The surface this binder covers has two parts that sit side by side: a loop at the start of the target's chain, rich in hydrophobic residues, and a helical face from late in the chain, where greasy side chains are interspersed with arginines and acids. The target is a hemerythrin-like domain-containing protein from Rhodospirillales. The binder is an 85-residue minibinder. Structures and binding outcomes alike are computed by a model, not measured.

Target sequence: MKNLQFFVPRSGKINVDKIDHDHDTIVAALDDVRKNIDNPEYRTVKKAREVGNLLLAHFKDEERLMSDYNYPYLHQHMVHHDQSLGTVYRILGECELRDQIGIEELRDLFRILIDDIFSADMAFSNYVLDRKRS

Starting binder: MLRPLTREEAFDVYYPAMRVLIEYLLDYGFDEDLDDEDARRYIRDIEALKASVDEVFRRHGGPAVRFYHRKFTDFFDELVALLEQ

Backbone model:
């Protein structure tokens, strides 16, 4: 198995300090679960739920900032976040029912974060940057 | 040169390309059977994608395309570096 650490690609930096910090926090928490995937003393499924809670808090942070900037696509972004959280909670709920989480579920959680970064967050970053240049 | 794309039009072009890079990143990281030949194939695939994306940049220009093109190029370069390890 490849021993790839979870990380935010440098190209995914949004250059909004709060948002970039949230991304780093989530990835670090996700990578901590990965490091401990085979540790019976580590509450792996419970810790994965905490990653889900960090994602929820992060989406709220983004929505607040987008509202502060009068971002015209806030509603569409909120819909995307709700869909992403639905997927997160489905994955975590299934893992909690089995009391088991594997690398595939961690990869799926990571995909949700990275997709948000390179879609919704990146579009917001472009909007913010464009306003600063005008 | 064609008219500059709007932010929305640029997103619609660049986001699918970004998703392709995301999936190659995930496949590289979590497919324990990947070998050097697979990595070279991945590089060839994303080089072909980059050529298509470079054409959009060349044809349209404008601040929205420049923003996404820089982000895509940075992600492409980072992924190639990982695949060459």
């Amino acid at each position: 198995m490849k021993n790839l650490q979870f990380f935010v690609p440098r190209s995914g930096k949004i250059n909004v300090d709060k948002i970039d910090h949230d991304h780093d926090t989530i990835v670090a928490a996700l990578d901590d679960v990965r490091k401990n995937i085979d540790n019976p003393e580590y509450r792996t499924v419970k810790k994965a739920r905490e990653v889900g809670n960090l994602l929820l808090a992060h989406f709220k942070d983004e929505e607040r900032l987008m509202s502060d900037y009068n971002y015209p696509y806030l509603h569409q972004h909120m819909v995307h976040h709700d869909q992403s959280l639905g997927t997160v909670y489905r994955i975590l709920g299934e893992c909690e029912l089995r009391d088991q989480i594997g690398i595939e579920e961690l990869r799926d959680l990571f995909r949700i974060l990275i997709d948000d970064i390179f879609s919704a967050d990146m579009a917001f970053s472009n909007y913010v940057l464009d306003r600063k240049r005008s | 040169m064609l008219r500059p794309l709007t932010r929305e039009e640029a997103f619609d072009v660049y986001y699918p390309a970004m998703r392709v890079l995301i999936e190659y990143l995930l496949d590289y990281g979590f497919d324990e059977d990947l070998d050097d030949e697979d990595a070279r194939r991945y590089i060839r695939d994303i080089e072909a994608l980059k050529a298509s994306v470079d054409e959009v940049f060349r044809r349209h220009g404008g601040p929205a395309v420049r923003f996404y093109h820089r982000k895509f190029t940075d992600f492409f370069d980072e992924l190639v570096a990982l695949l060459e390890q």

In the starting model, the binder's helix 1 runs its F11, M18, I22, L26 and F30 along the target's helical face, while its R7, R19 and E23 pair with the target's D130, D115 and R111. The binder's helix 3 adds F67 against the target's M122 and N126, and F75 and E78 near the target's P9 and R10. This design is the first baseline; each step is compared with the baseline current at that point.

The first step combines I22V+Y68F. Binder I22 packs on the target's I114 and F118, and binder Y68 on its M122. With these substitutions installed, the binder is predicted to prove inferior, so the baseline stays. V22 keeps I114 but loses F118, while F68 keeps M122 and adds N126. Valine's smaller side chain may explain part of the loss, though the pair is not separated.

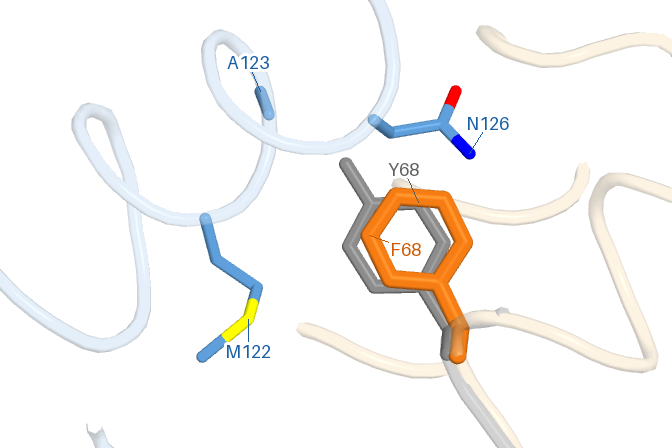
Y68F in close-up, with the old side chain gray, the new one orange, and the target's M122, A123 and N126 blue. Dashes in these pictures mark polar contacts in a single prediction; only those that persist from model to model count as bonds in the text.

The next step is G29I+L34F. Binder G29 and L34 sit at the edge of the target's N-terminal loop, G29 barely reaching K2 and L4 and L34 barely reaching K2. Relative to the baseline, the pair is predicted to favor complex formation, and it becomes the new baseline. I29 packs on the target's F6 and F110 and forms a backbone-to-backbone H-bond with K2; F34 packs on K2. A likely reason is the added hydrophobic surface where glycine offers no side chain.

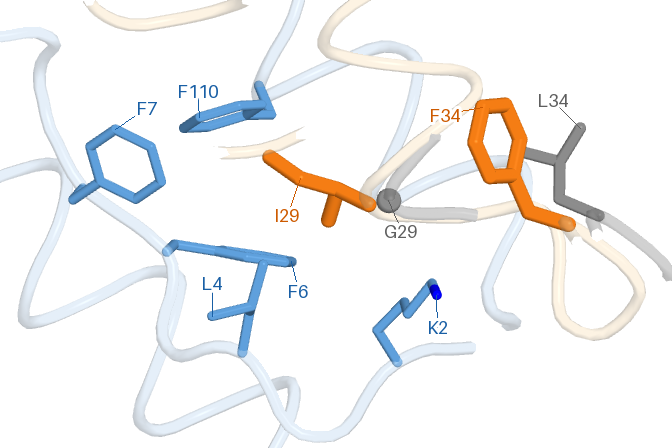
G29I and L34F beside the target's K2, L4, F6, F7 and F110.

F67S+F75M follows, on helix 3. Binder F67 packs on the target's M122, S125, N126 and L129; binder F75 packs on P9 and F118. The doubly substituted complex is predicted to bind much less tightly than the baseline, which is retained. S67 has only an H-bond to N126, whereas M75 keeps both of its neighbors. Serine is far smaller than phenylalanine, so lost packing at 67 probably contributes.

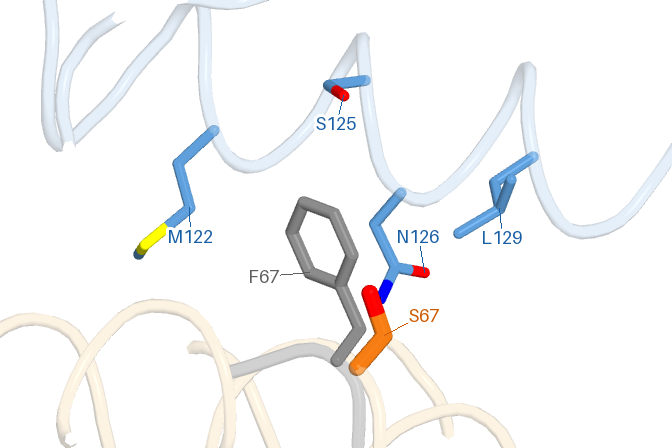
F67S beside the target's M122, S125, N126 and L129.

R19K+E78Q tests two charged positions. In the baseline, binder R19 only grazes the target's D115, while binder E78 packs on P9 and R10 and its side chain H-bonds to R10's backbone. Following this step, predicted binding is essentially unaltered, and the baseline stays. K19 still grazes D115, and Q78 keeps the H-bond and its packing on R10. Lysine preserves the positive charge and glutamine can still H-bond, which plausibly accounts for the tolerance.

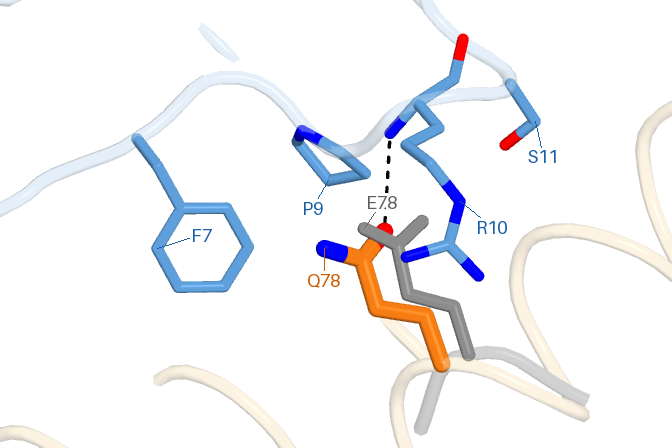
E78Q beside the target's F7, P9, R10 and S11.

E32S+A64V+F75W comes next. Binder E32 and A64 lightly touch the target's M1 and N126, and binder F75 packs on P9 and F118. With all three installed, the binder is expected to be about equivalent to the baseline, which is kept. S32 and V64 still make only light contact, and W75 packs on the same P9 and F118. Tryptophan is also large and aromatic, so it probably fills a similar role.

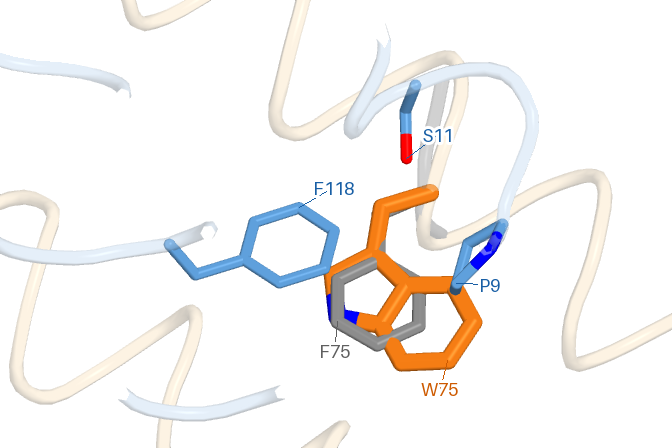
F75W beside the target's P9, S11 and F118.

The following step, F11V+F67L, trims two phenylalanines. Binder F11 packs on the target's S119, and binder F67 on M122, S125, N126 and L129. Relative to the baseline, the pair is predicted to disfavor complex formation, so it is not carried forward. V11 has no steady contact with the target, and L67 packs only on N126. The binder's R7 also loses its salt bridge with D130. Smaller side chains probably leave less hydrophobic contact, but the two effects cannot be divided.

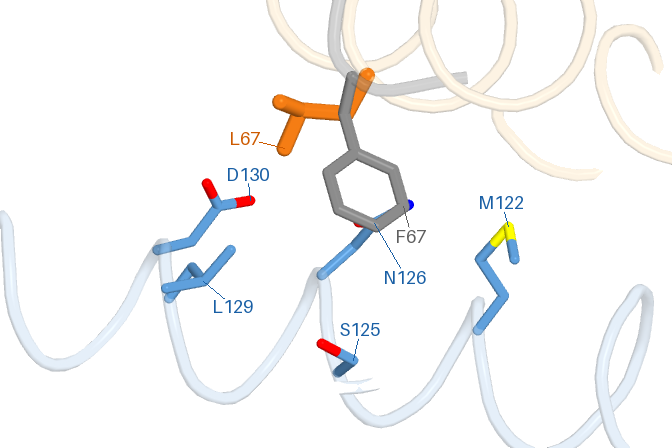
F67L, from the step with F11V, beside the target's M122, S125, N126, L129 and D130.

M18F+I22L+L26E alters the middle of helix 1. Binder M18 packs on the target's F118, I22 on I114 and F118, and L26 on F110 and R111. This variant's complex is predicted to bind less tightly than the baseline, which remains in place. F18 and L22 keep their predecessors' contacts. E26 forms salt bridges with R107 and R111 but no longer packs on F110, and the binder's E23 loses its own salt bridge with R111. The new charge may largely replace an existing pairing while giving up a greasy contact.

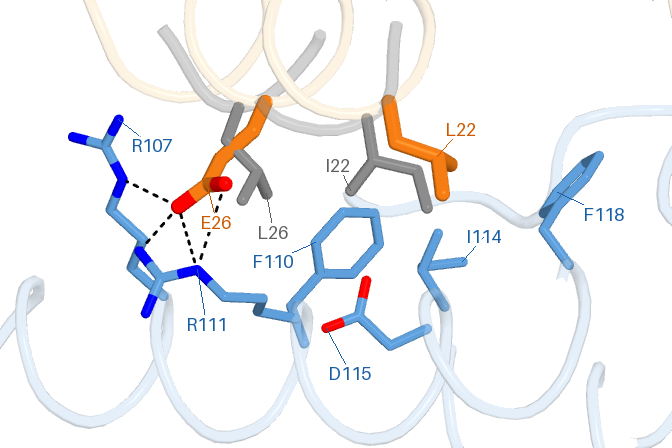
L26E and I22L beside the target's R107, F110, R111, I114, D115 and F118.

R7Y+L26E is tried next. Binder R7 packs on the target's N126 and forms a salt bridge with D130; binder L26 again packs on F110 and R111. Following this step, binding is predicted to be strongly reduced, and the baseline stands. Y7 still packs on N126 but has only an H-bond to D130. E26 gains salt bridges with R107 and R111, and the binder's E23 again loses R111. Losing the positive charge opposite D130 is a plausible contributor, not an isolated cause.

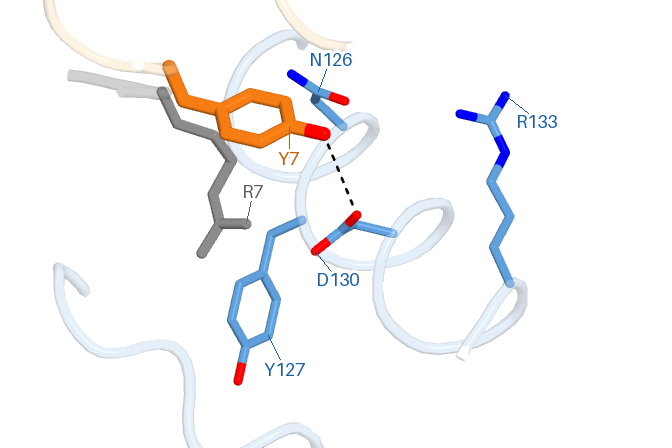
R7Y beside the target's N126, Y127, D130 and R133.

F11H+E32M returns to helix 1 and a nearby loop. Binder F11 packs on the target's S119, and binder E32 lightly touches M1. With both installed, the binder is predicted to prove inferior, and the baseline is unchanged. H11 only grazes S119 and A123, and M32 only grazes L4. Histidine is more polar than phenylalanine, which may suit this site less well.

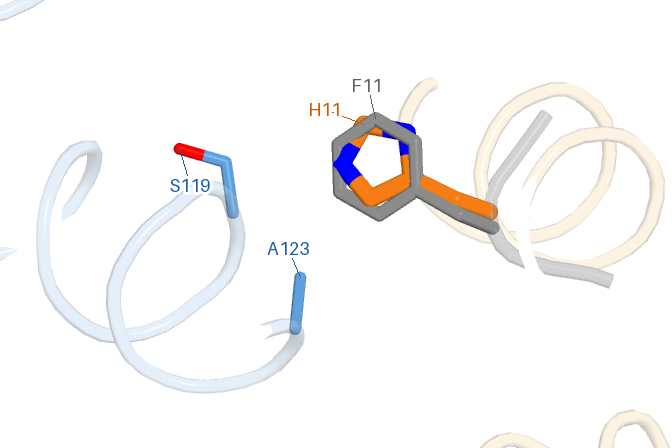
F11H beside the target's S119 and A123.

Then comes F34L+F67L+E78K. Binder F34 packs on the target's K2, F67 on M122, S125, N126 and L129, and E78 on P9 and R10, with a side-chain H-bond to R10's backbone. Relative to the baseline, the trio is predicted to disfavor complex formation strongly, so it is set aside. L34 has no steady contact, L67 keeps S125, N126 and L129, and K78 packs on F7 instead. A positive charge near the target's R10 is a likely liability, although three changes share the result.

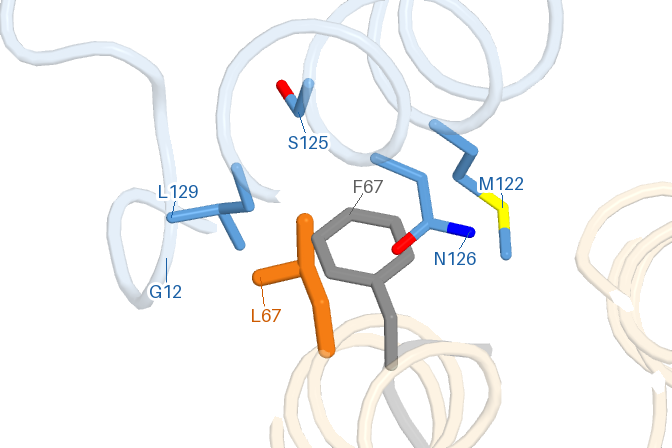
F67L, from the step with F34L and E78K, beside the target's G12, M122, S125, N126 and L129.

L25F+I29F+Y42R follows. Binder L25 barely reaches the target's F7 and P9; I29 packs on F6 and F110 and shares a backbone-to-backbone H-bond with K2; Y42, on helix 2, touches nothing on the target. The complex with these substitutions is predicted to bind more tightly than the baseline, and it becomes the new one. F25 packs on F7, P9, F110 and I114. F29 keeps the K2 H-bond and packs on L4, F6, F7 and F110. R42 still makes no contact. The larger aromatic side chains probably bury more greasy surface.

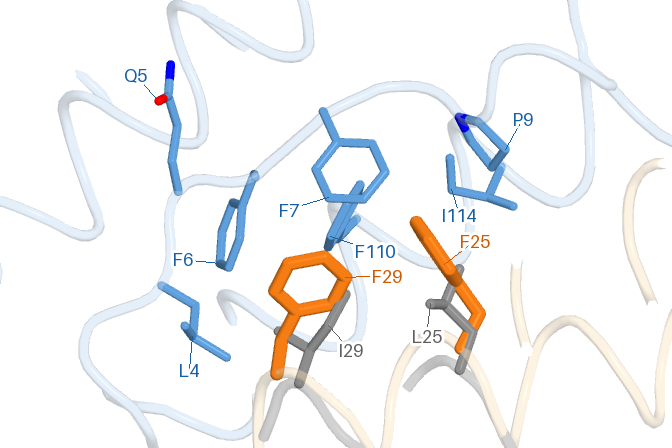
I29F and L25F beside the target's L4, Q5, F6, F7, P9, F110 and I114.

Against this new baseline, F67L+L82Y is tried. Binder F67 packs on the target's M122, S125, N126 and L129, and binder L82 on F7. Following this step, predicted binding is practically unaltered, and the baseline stays. L67 packs only on N126, while Y82 still packs on F7. The thinner packing at 67 would suggest a loss, so the contacts do not explain the result.

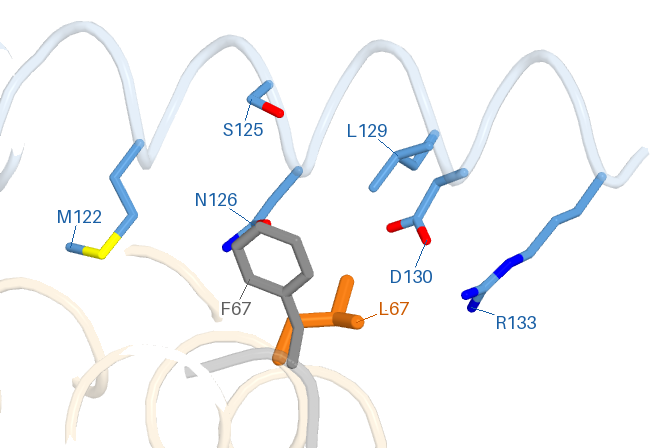
F67L, from the step with L82Y, beside the target's M122, S125, N126, L129, D130 and R133.

R19D+F30E+F67N changes three positions. Binder R19 grazes the target's D115; F30 packs on M1, F6, I103, L106, R107 and F110; F67 packs on M122, S125, N126 and L129. With these installed, the binder is predicted to be far inferior, and the baseline is retained. D19 places like charge near D115. E30 keeps R107 and gains a salt bridge with R111 but loses the rest of its packing. N67 H-bonds to N126 and packs on L129. Charge repulsion and lost hydrophobic contact both plausibly contribute.

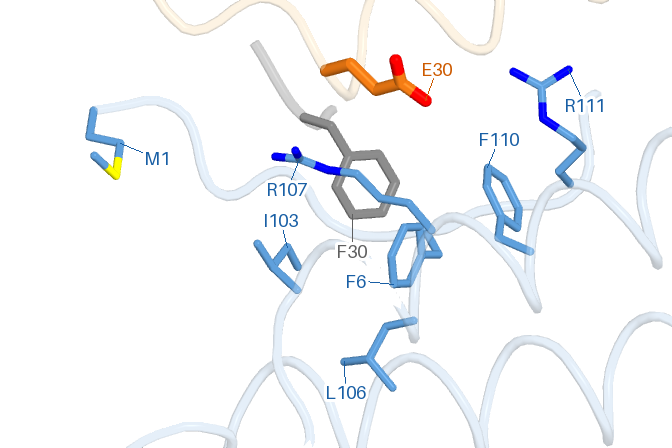
F30E beside the target's M1, F6, I103, L106, R107, F110 and R111.

E8V+E23R removes two acids. Binder E8 packs on and H-bonds to the target's Y73; binder E23 forms salt bridges with R107 and R111. Relative to the baseline, the pair is predicted to leave complex formation about unaffected, and it is not adopted. V8 still packs on Y73, while R23 only grazes R107. Losing those polar links, with an arginine now facing arginines, would suggest a cost; the contacts do not show what offsets it.

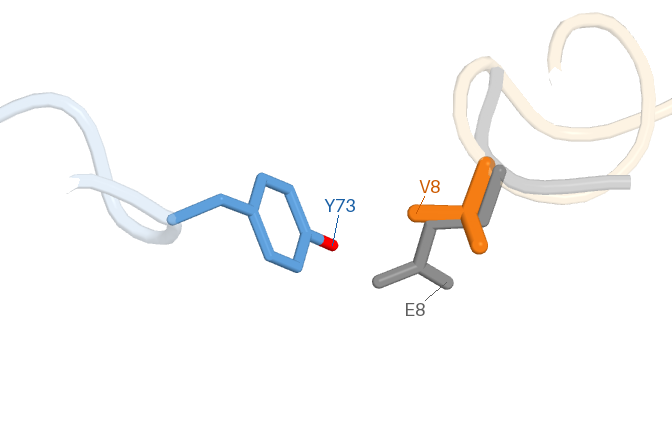
E8V beside the target's Y73.

Y28L+F67N+K71S spans helices 1 and 3. Binder Y28 packs on the target's L4, and its backbone H-bonds to K2. F67 packs on M122, S125, N126 and L129. K71 packs on M122, and its side chain H-bonds to K13's backbone. This variant is predicted to bind about as tightly as the baseline, which stays. L28 only grazes L4, N67 packs on N126 and H-bonds to D130, and S71 keeps M122. N67's new H-bond may partly compensate for lost packing.

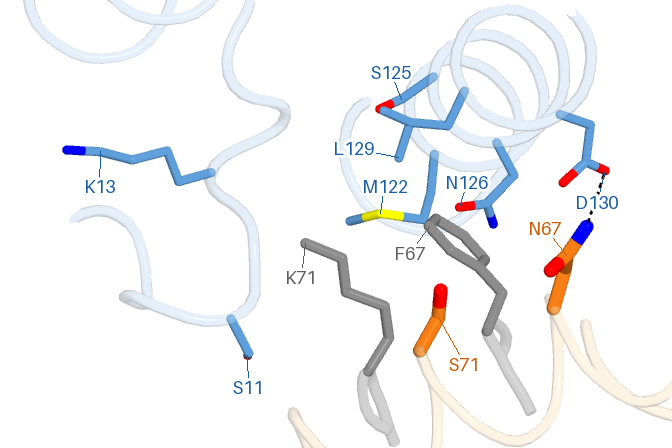
F67N and K71S beside the target's S11, K13, M122, S125, N126, L129 and D130.

L26D+F29N+F75M is the next combination. Binder L26 packs on the target's F110 and R111; F29 packs on L4, F6, F7 and F110 and shares the backbone H-bond with K2; F75 packs on P9 and F118. Following this step, binding is predicted to be greatly reduced, and the baseline is kept. D26 forms salt bridges with R107 and R111, N29 H-bonds to Q5's backbone and packs only on F7, and M75 keeps only F118. Polar side chains replacing greasy ones probably contribute, with no single change isolated.

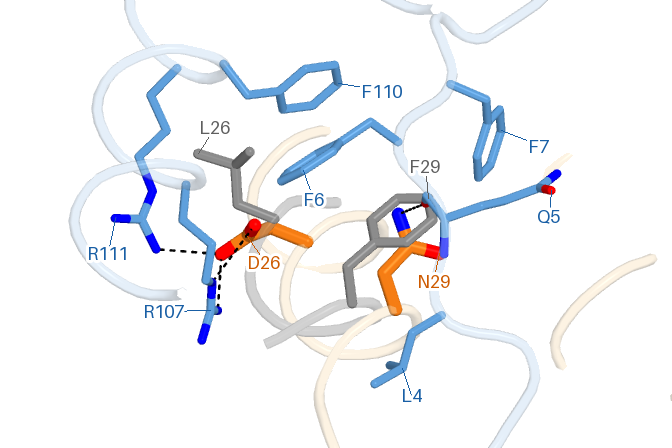
F29N and L26D beside the target's L4, Q5, F6, F7, R107, F110 and R111.

The overall best is therefore the baseline set by L25F+I29F+Y42R, built on G29I+L34F. It is predicted to bind far better than the starting design, from which it differs by L25F, G29F, L34F and Y42R.

Final binder: MLRPLTREEAFDVYYPAMRVLIEYFLDYFFDEDFDDEDARRRIRDIEALKASVDEVFRRHGGPAVRFYHRKFTDFFDELVALLEQ

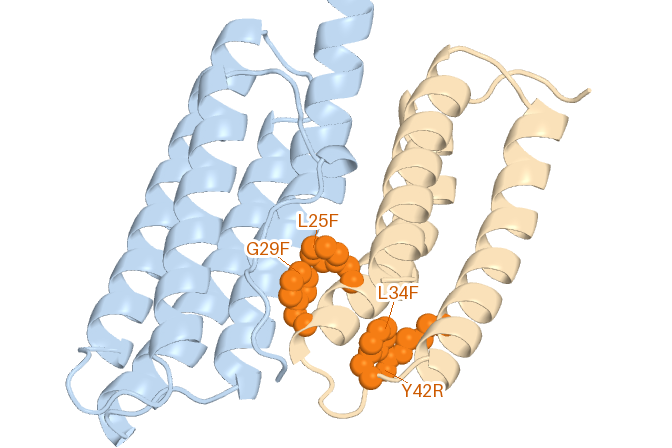
The whole final complex, target pale blue and binder pale orange, with the side chains that differ from the start as orange spheres.

What this target appears to want, by these predictions, is a greasy helix 1 held in place by well-matched charges. Binder positions 25 and 29 favor large hydrophobic side chains, ideally aromatic, against the target's F7 and F110, though each gain came with companion changes. Phenylalanine at 30 and leucine at 26 look worth keeping: acids there found arginines to pair with, yet every combination containing them fared worse. Position 11 favors phenylalanine over valine or histidine, and position 22 isoleucine, again judged from combinations.

Arginine at 7 suits the target's D130. Position 19 accepts lysine, while aspartate near the target's D115 is best avoided. At 78, glutamate or glutamine suits the surroundings of the target's R10 better than lysine seems to. Position 75 accepts phenylalanine or tryptophan; methionine appeared only in combinations that fell sharply. Position 67 is more forgiving than its many contacts suggest, since leucine and asparagine were each tolerated in one combination and not in others. The predictions favor enlarging greasy contacts at the target's N-terminal loop, and avoiding both polar replacements in that core and like charges facing each other.